# Fitting a minibinder to a homeodomain-like protein

The target is a homeodomain-like domain-containing protein from the bacterium Chitinophaga jiangningensis. The sequence used here may represent just one of its domains.

Target sequence: MTNKPNRRKTRANTLATLHKVYTQQSVEFREQVCKECKWSVPTFYRKMRLKDVLDDDTDTYIPSLSNAEKEKIEAIFAEVYKKSWNRAVRSTKNKASLNK

The site is mostly helical. One stretch supplies Leu18, Val21, Tyr22 and Gln25, and another runs from Glu74 to Ala96, exposing the aromatic rings of Phe77, Tyr81 and Trp85. Arg11 sits on a loop. Our 72-residue minibinder meets this surface with its first two helices and the loop between them.

Starting binder sequence: SSEEEEIELLVSLFKFFLRQAKALLKDLGLSPKTKKEIKEFVKNVFKKLSKKLGDRPEKVKELESVVEEVLS

Every structure and verdict here comes from computer prediction, not from an experiment. Each step mutates the parent sequence, meaning the best design so far, and is compared with it.

## The aromatic face around Tyr81 and Trp85

Step 1 puts alanine in place of Leu24 and glutamine in place of Val45, and the result is a better predicted binder. On helix 1, the small alanine still touches the target's Phe77 but no longer reaches Tyr81. On helix 2, glutamine lies against the target's Trp85 as valine did, and its amide adds hydrogen bonds to Trp85 and Asn86. Those bonds are a plausible source of the gain, though neither mutation is tested alone. Both enter the parent sequence.

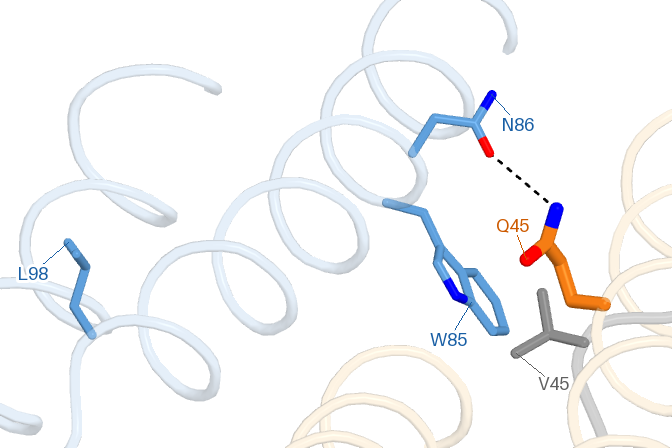
Glutamine in place of Val45 near Trp85 and Asn86, with the old side chain in gray, the new one in orange and the target's residues in blue. Here and below, any dashes link polar atoms that lie close in one sampled model; only those that persist from model to model count as bonds in the text.

With methionine in place of Phe17, phenylalanine in place of Gln20 and aspartate in place of Ser31, step 2 scores far below the parent sequence. No reliable bound structure emerges, so we can only consider what is removed. The binder's Phe17 nestles among the target's Val21, Tyr81, Ser84, Trp85 and Ala88. Gln20 hydrogen-bonds to the target's Gln25, and Ser31, on the loop, to Glu74. Aspartate might repel that glutamate, but the blame cannot be divided, and all three mutations are dropped.

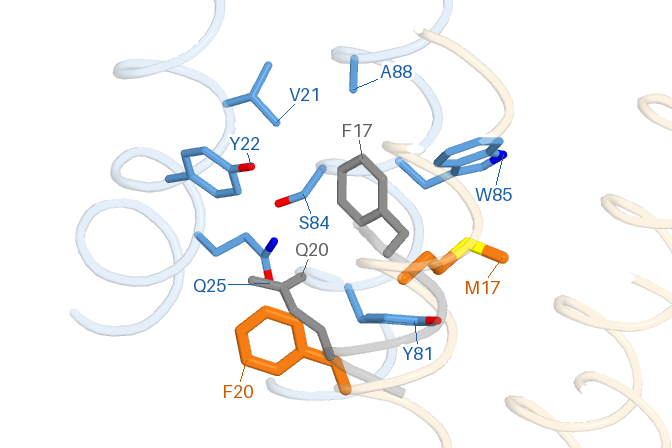
Methionine in place of Phe17 and phenylalanine in place of Gln20, with the target's Val21, Gln25, Tyr81 and Trp85.

Step 3 tries glycine in place of Phe17, leucine in place of Gln20 and valine in place of Glu37. It is a far poorer predicted binder and is discarded. Again the model cannot place the binder with confidence. Glycine has no side chain to fill the space Phe17 leaves, leucine cannot make the hydrogen bond to the target's Gln25, and valine cannot form Glu37's salt bridge with the target's Lys82. Any of these could contribute.

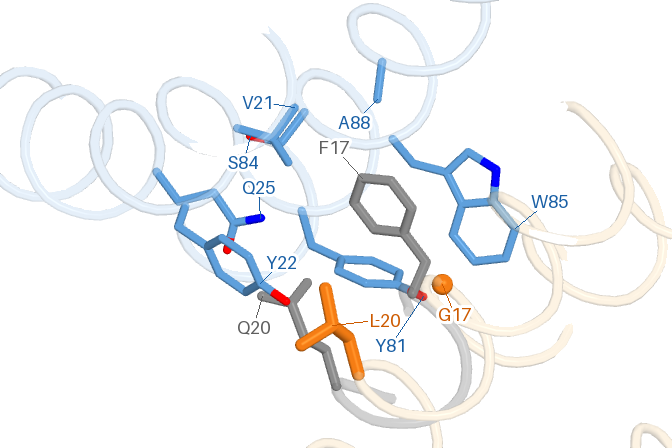
Glycine in place of Phe17 and leucine in place of Gln20, with the target's Val21, Gln25, Tyr81 and Trp85.

In step 4 the sole mutation is leucine in place of Phe17, and the design lands far below the parent sequence. Leucine keeps a backbone hydrogen bond with the target's Tyr81 and still meets Trp85, but the packing against Val21, Tyr81, Ser84 and Ala88 disappears. Being hydrophobic is apparently not enough here. A flat phenyl ring bridges both stretches of the site, which the shorter, branched side chain seems unable to do. Phe17 stays.

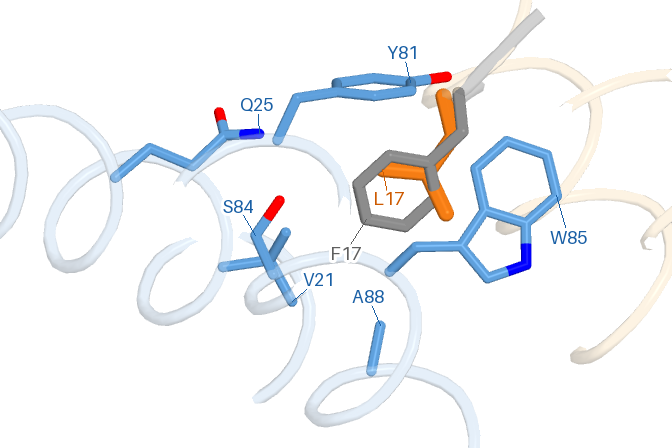
Leucine in place of Phe17, with the target's Val21, Tyr81, Ser84, Trp85 and Ala88.

## Helix 2 beside Lys82

Tryptophan in place of Glu37 makes step 5 a poorer predicted binder. The binder's glutamate has mixed surroundings, pairing with the target's Lys82 while sitting near the negative Glu79. Tryptophan removes both the attraction and the repulsion, and rests against Ala78 and Lys82 instead. The salt bridge appears to be worth more than this new packing, so the glutamate remains.

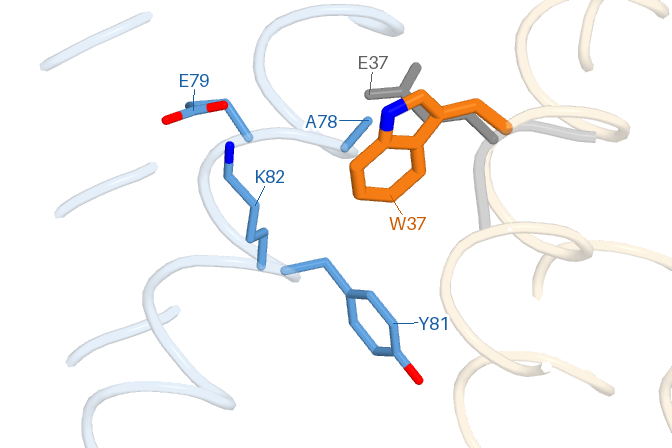
Tryptophan in place of Glu37, with the target's Ala78, Glu79 and Lys82.

Step 6 combines aspartate in place of Glu6 with leucine in place of Phe41, and it scores below the parent sequence. Near the start of helix 1, aspartate trades contact with the target's Ala96 for a salt bridge to Arg11. On helix 2, leucine holds on to the target's Tyr81 and Lys82 but loses Trp85 and Asn86, and the binder's Glu37 no longer pairs with Lys82. Reduced coverage of the aromatic face is a reasonable suspect, although the mutations are not separated. Neither is kept.

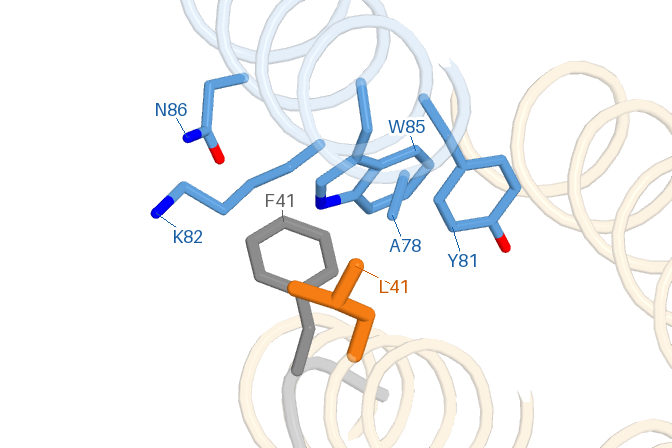
Leucine in place of Phe41, with the target's Tyr81, Lys82, Trp85 and Asn86.

## The Tyr22 patch and the Glu74 edge

Step 7, leucine in place of Phe16, scores above the parent sequence. The new side chain touches the same target residues as the old one, Val21 and Tyr22. Elsewhere, the binder's Glu5 exchanges a hydrogen bond to the target's Asn99 for a salt bridge to Arg11, and its Leu13 gains the target's Leu18 while losing Thr92. A less bulky side chain may let helix 1 settle differently, but the local contacts do not explain the gain. Leu16 is carried forward.

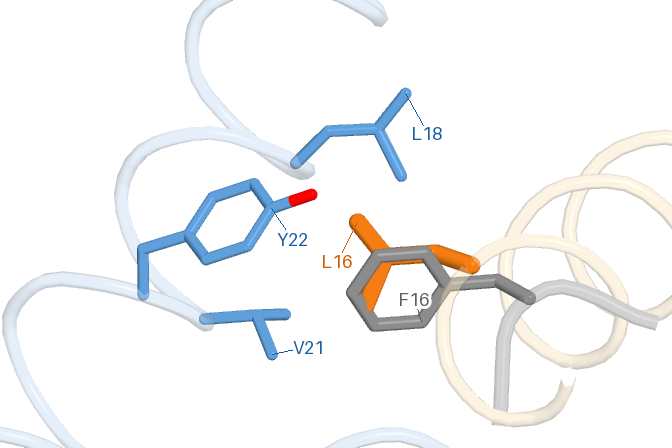
Leucine in place of Phe16, with the target's Leu18, Val21 and Tyr22.

Step 8 brings alanine in place of Arg19, valine in place of Leu28 and isoleucine in place of Thr34. Together they make a better predicted binder and become part of the parent sequence. Position 19 has no lasting contact with the target in either form. Valine gives up Leu28's contact with the target's Phe77, which the binder's Leu30 now picks up. At the start of helix 2, isoleucine replaces a hydrogen bond to the target's Glu74 with packing against it. Even a charged residue has a carbon stem that a nonpolar neighbor can lean on, though no single mutation can claim this improvement.

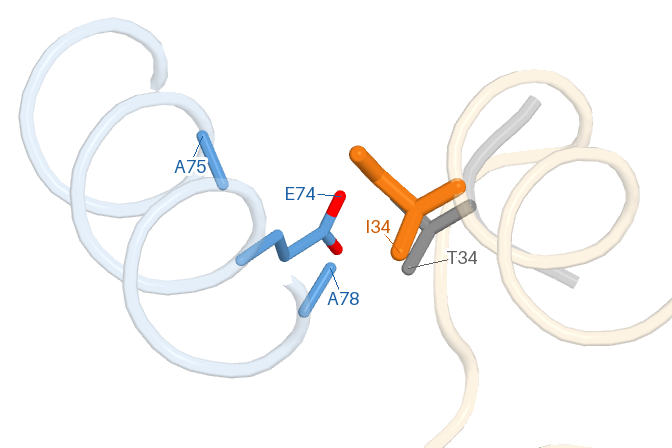
Isoleucine in place of Thr34, with the target's Glu74, Ala75 and Ala78.

Glutamate in place of Leu9 and methionine in place of Leu16 leave step 9 about level with the parent sequence. The glutamate keeps contact with the target's Thr92, loses Thr17 and forms a salt bridge with Lys95. Methionine covers the target's Leu18 and Tyr22, as leucine does in the current parent, and also reaches Val21. The added contacts bring no net predicted benefit, and the pair is set aside.

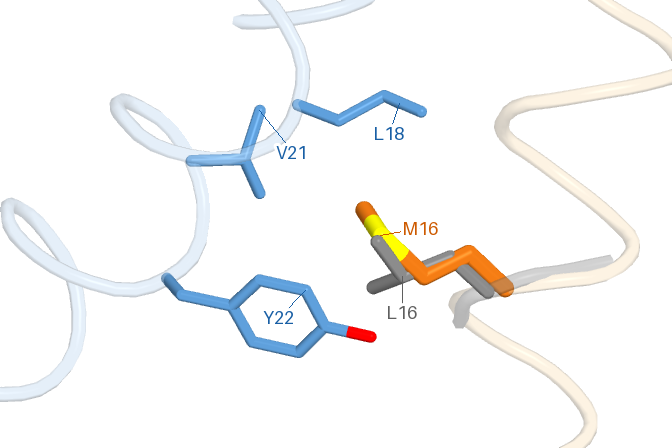
Methionine in place of Leu16, with the target's Leu18, Val21 and Tyr22.

Step 10 tests methionine in place of Leu16 alone, and the prediction is essentially unchanged. This time methionine lies against the target's Val21 and Tyr22 and loses Leu18. Either aliphatic side chain seems to suit the patch, which also suggests that Glu9 is roughly neutral in the previous step. The parent sequence keeps its leucine.

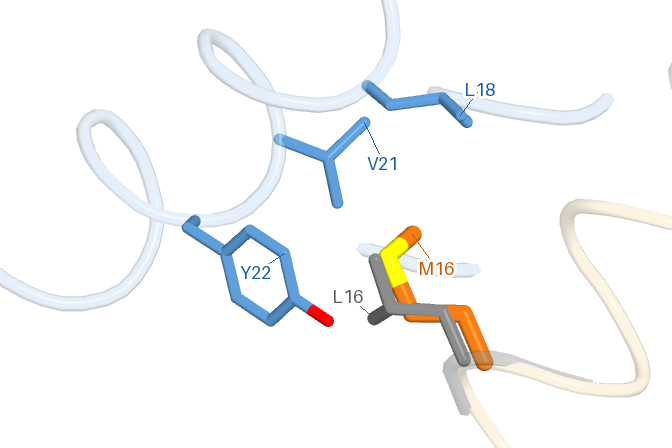
Methionine in place of Leu16 as a lone mutation, with the target's Leu18, Val21 and Tyr22.

## The charged and polar margins

A design with lysine in place of Glu5, phenylalanine in place of Leu16 and aspartate in place of Glu37 is a poorer predicted binder in step 11. Reversing the charge at position 5 ends the salt bridge with the target's Arg11. Phenylalanine undoes the mutation from step 7, touching the target's Val21 and Tyr22 but not Leu18. Aspartate preserves both the pairing with Lys82 and the closeness to Glu79. The first two mutations therefore look the likelier causes, but all three are rejected together.

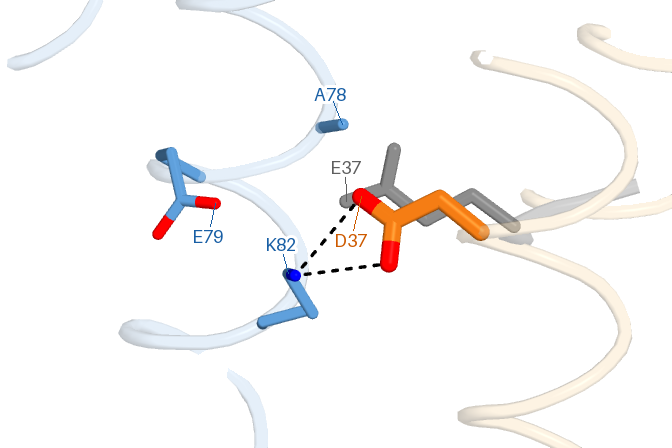
Aspartate in place of Glu37, with the target's Ala78, Glu79 and Lys82.

For step 12, leucine in place of the binder's Lys22 makes no real difference to the prediction. Neither side chain stays in touch with the target, so the extra hydrophobic surface has no apparent partner there. The mutation is not adopted.

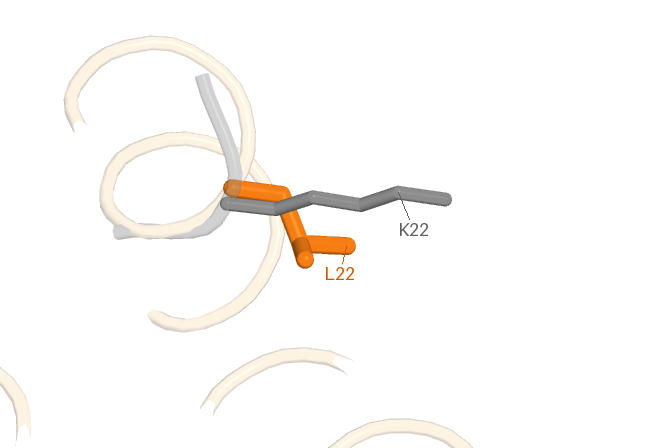
Leucine in place of the binder's Lys22, with no target residue close enough to be drawn.

Step 13 introduces tyrosine in place of Phe14 and glutamate in place of Lys52, and it scores on a par with the parent sequence. Tyrosine keeps an aromatic ring against the target's Trp85 and extends to Val89. On helix 2, where Lys52 had no consistent partner, glutamate forms a salt bridge with the target's Lys93. Meanwhile the binder's Gln45 loses its hydrogen bond to Trp85. Gains and losses may cancel, and the parent sequence stands.

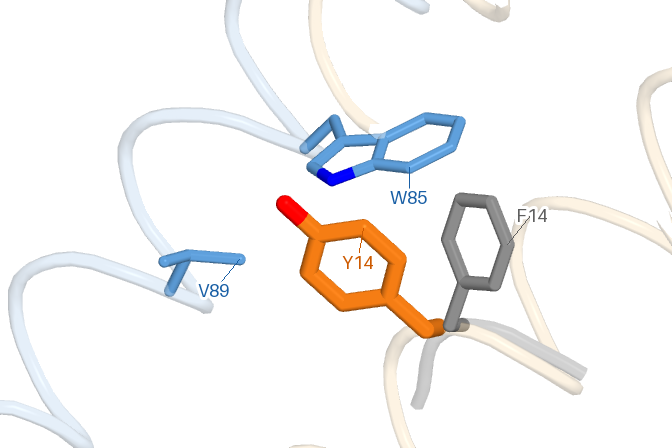
Tyrosine in place of Phe14, with the target's Trp85 and Val89.

Next come leucine in place of Glu6, methionine in place of Leu16 and leucine in place of Val42, which leave step 14 neither a better nor a poorer predicted binder. Glu6 rests against the target's Ala96, whereas leucine only grazes Thr92 and Ala96. Methionine again meets Val21 and Tyr22. On helix 2, Leu42 makes fuller contact with the target's Tyr81, which valine merely brushes. The added hydrophobic bulk yields no overall advantage, and none of it is retained.

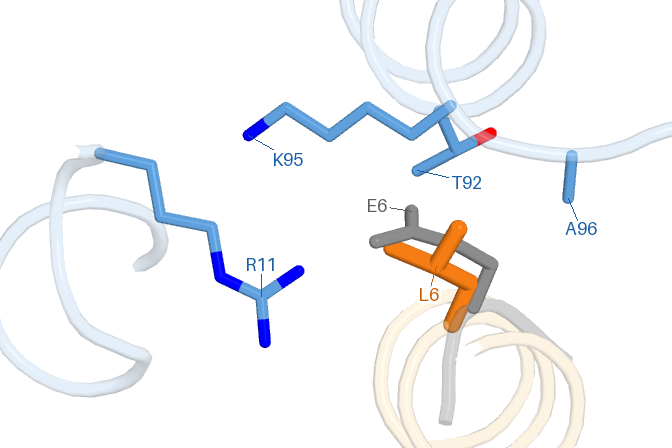
Leucine in place of Glu6, with the target's Arg11, Thr92, Lys95 and Ala96.

On its own in step 15, glutamate in place of Lys52 scores about the same as the parent sequence and is left out. The salt bridge with the target's Lys93 appears again, while the binder's Leu30 loses touch with Phe77. An ion pair at the rim competes with water, which may be why this one adds so little.

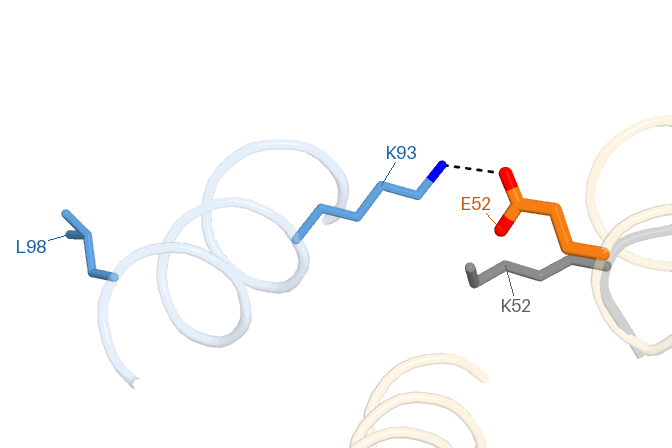
Glutamate in place of Lys52, with the target's Lys93 and Leu98.

## Around Lys82 and Ser84

Step 16 places tyrosine in place of Glu37 and falls below the parent sequence. The ring settles against the target's Ala78, as does the binder's Ile34, but the salt bridge with Lys82 is gone. This echoes tryptophan in step 5 and strengthens the inference that a negative charge serves this position better than an aromatic ring. Glu37 is retained.

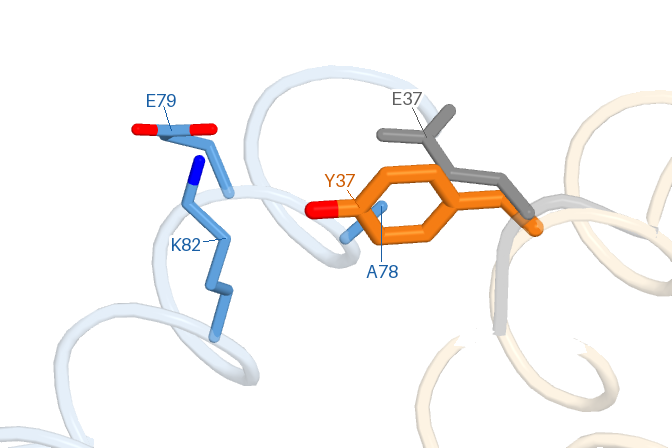
Tyrosine in place of Glu37, with the target's Ala78, Glu79 and Lys82.

Step 17 uses arginine in place of Leu10, arginine in place of Phe17 and phenylalanine in place of Leu30, giving a poorer predicted binder that is not kept. Arg10 still touches the target's Val89 and Thr92, and Phe30 still touches Glu74 and Phe77, although the binder's Ser31 loses a hydrogen bond to Glu74. Arg17 hydrogen-bonds to the target's Gln25 and Ser84 and keeps Trp85, but no longer packs against Val21 or Tyr81. Its length and flat tip may partly stand in for the ring, which would fit a smaller drop than leucine causes, but the other mutations cloud that comparison.

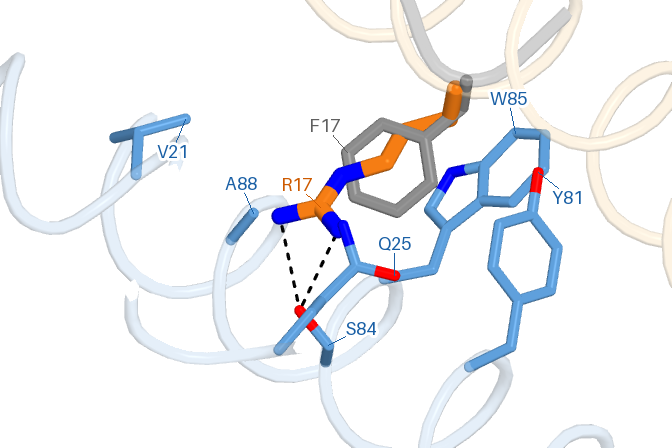
Arginine in place of Phe17, with the target's Val21, Gln25, Tyr81, Ser84 and Trp85.

## The whole interface

The best design overall is the one from step 8, with Leu16, Ala19, Ala24, Val28, Ile34 and Gln45 as its changes from the start. It is a far better predicted binder than the starting design, and its interface is modelled with confidence.

Final binder sequence: SSEEEEIELLVSLFKLFLAQAKAALKDVGLSPKIKKEIKEFVKNQFKKLSKKLGDRPEKVKELESVVEEVLS

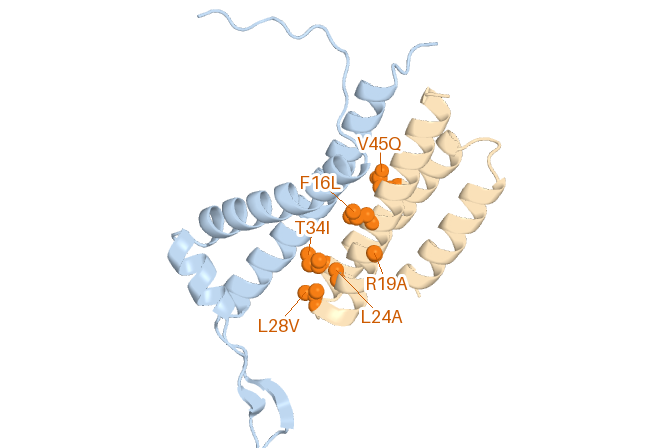
The whole final complex, with the target in pale blue, the binder in pale orange and the side chains that differ from the start as orange spheres.

## What this target wants from a binder

The predictions favor an aromatic center. Phenylalanine at binder position 17 spans the target's Val21, Tyr81, Ser84 and Trp85, and every design that replaces it fares worse. The binder's Phe14 and Phe41 also flank Trp85, and tyrosine seems tolerated at 14. Along helix 1, leucines at 10 and 13 cover the target's Val89, Thr92, Leu18 and Ala88, while position 16 does better with leucine or methionine than with phenylalanine beside Tyr22.

Around that center, the predictions favor an acidic residue at binder position 37, facing the target's Lys82. With less direct evidence, they also support Glu5 opposite Arg11, and hydrogen-bonding side chains at 20, 31 and 45 opposite the target's Gln25, Glu74 and Trp85. Nonpolar residues at 24, 30, 34 and 38 complete the edge by Phe77 and Glu74.

The changes to avoid are shrinking the side chain at 17 and trading the charge at 37 for an aromatic ring. Extra salt bridges at the rim, to the target's Lys93 or Lys95, bring no predicted gain, so a new contact is not by itself a sign of a better design.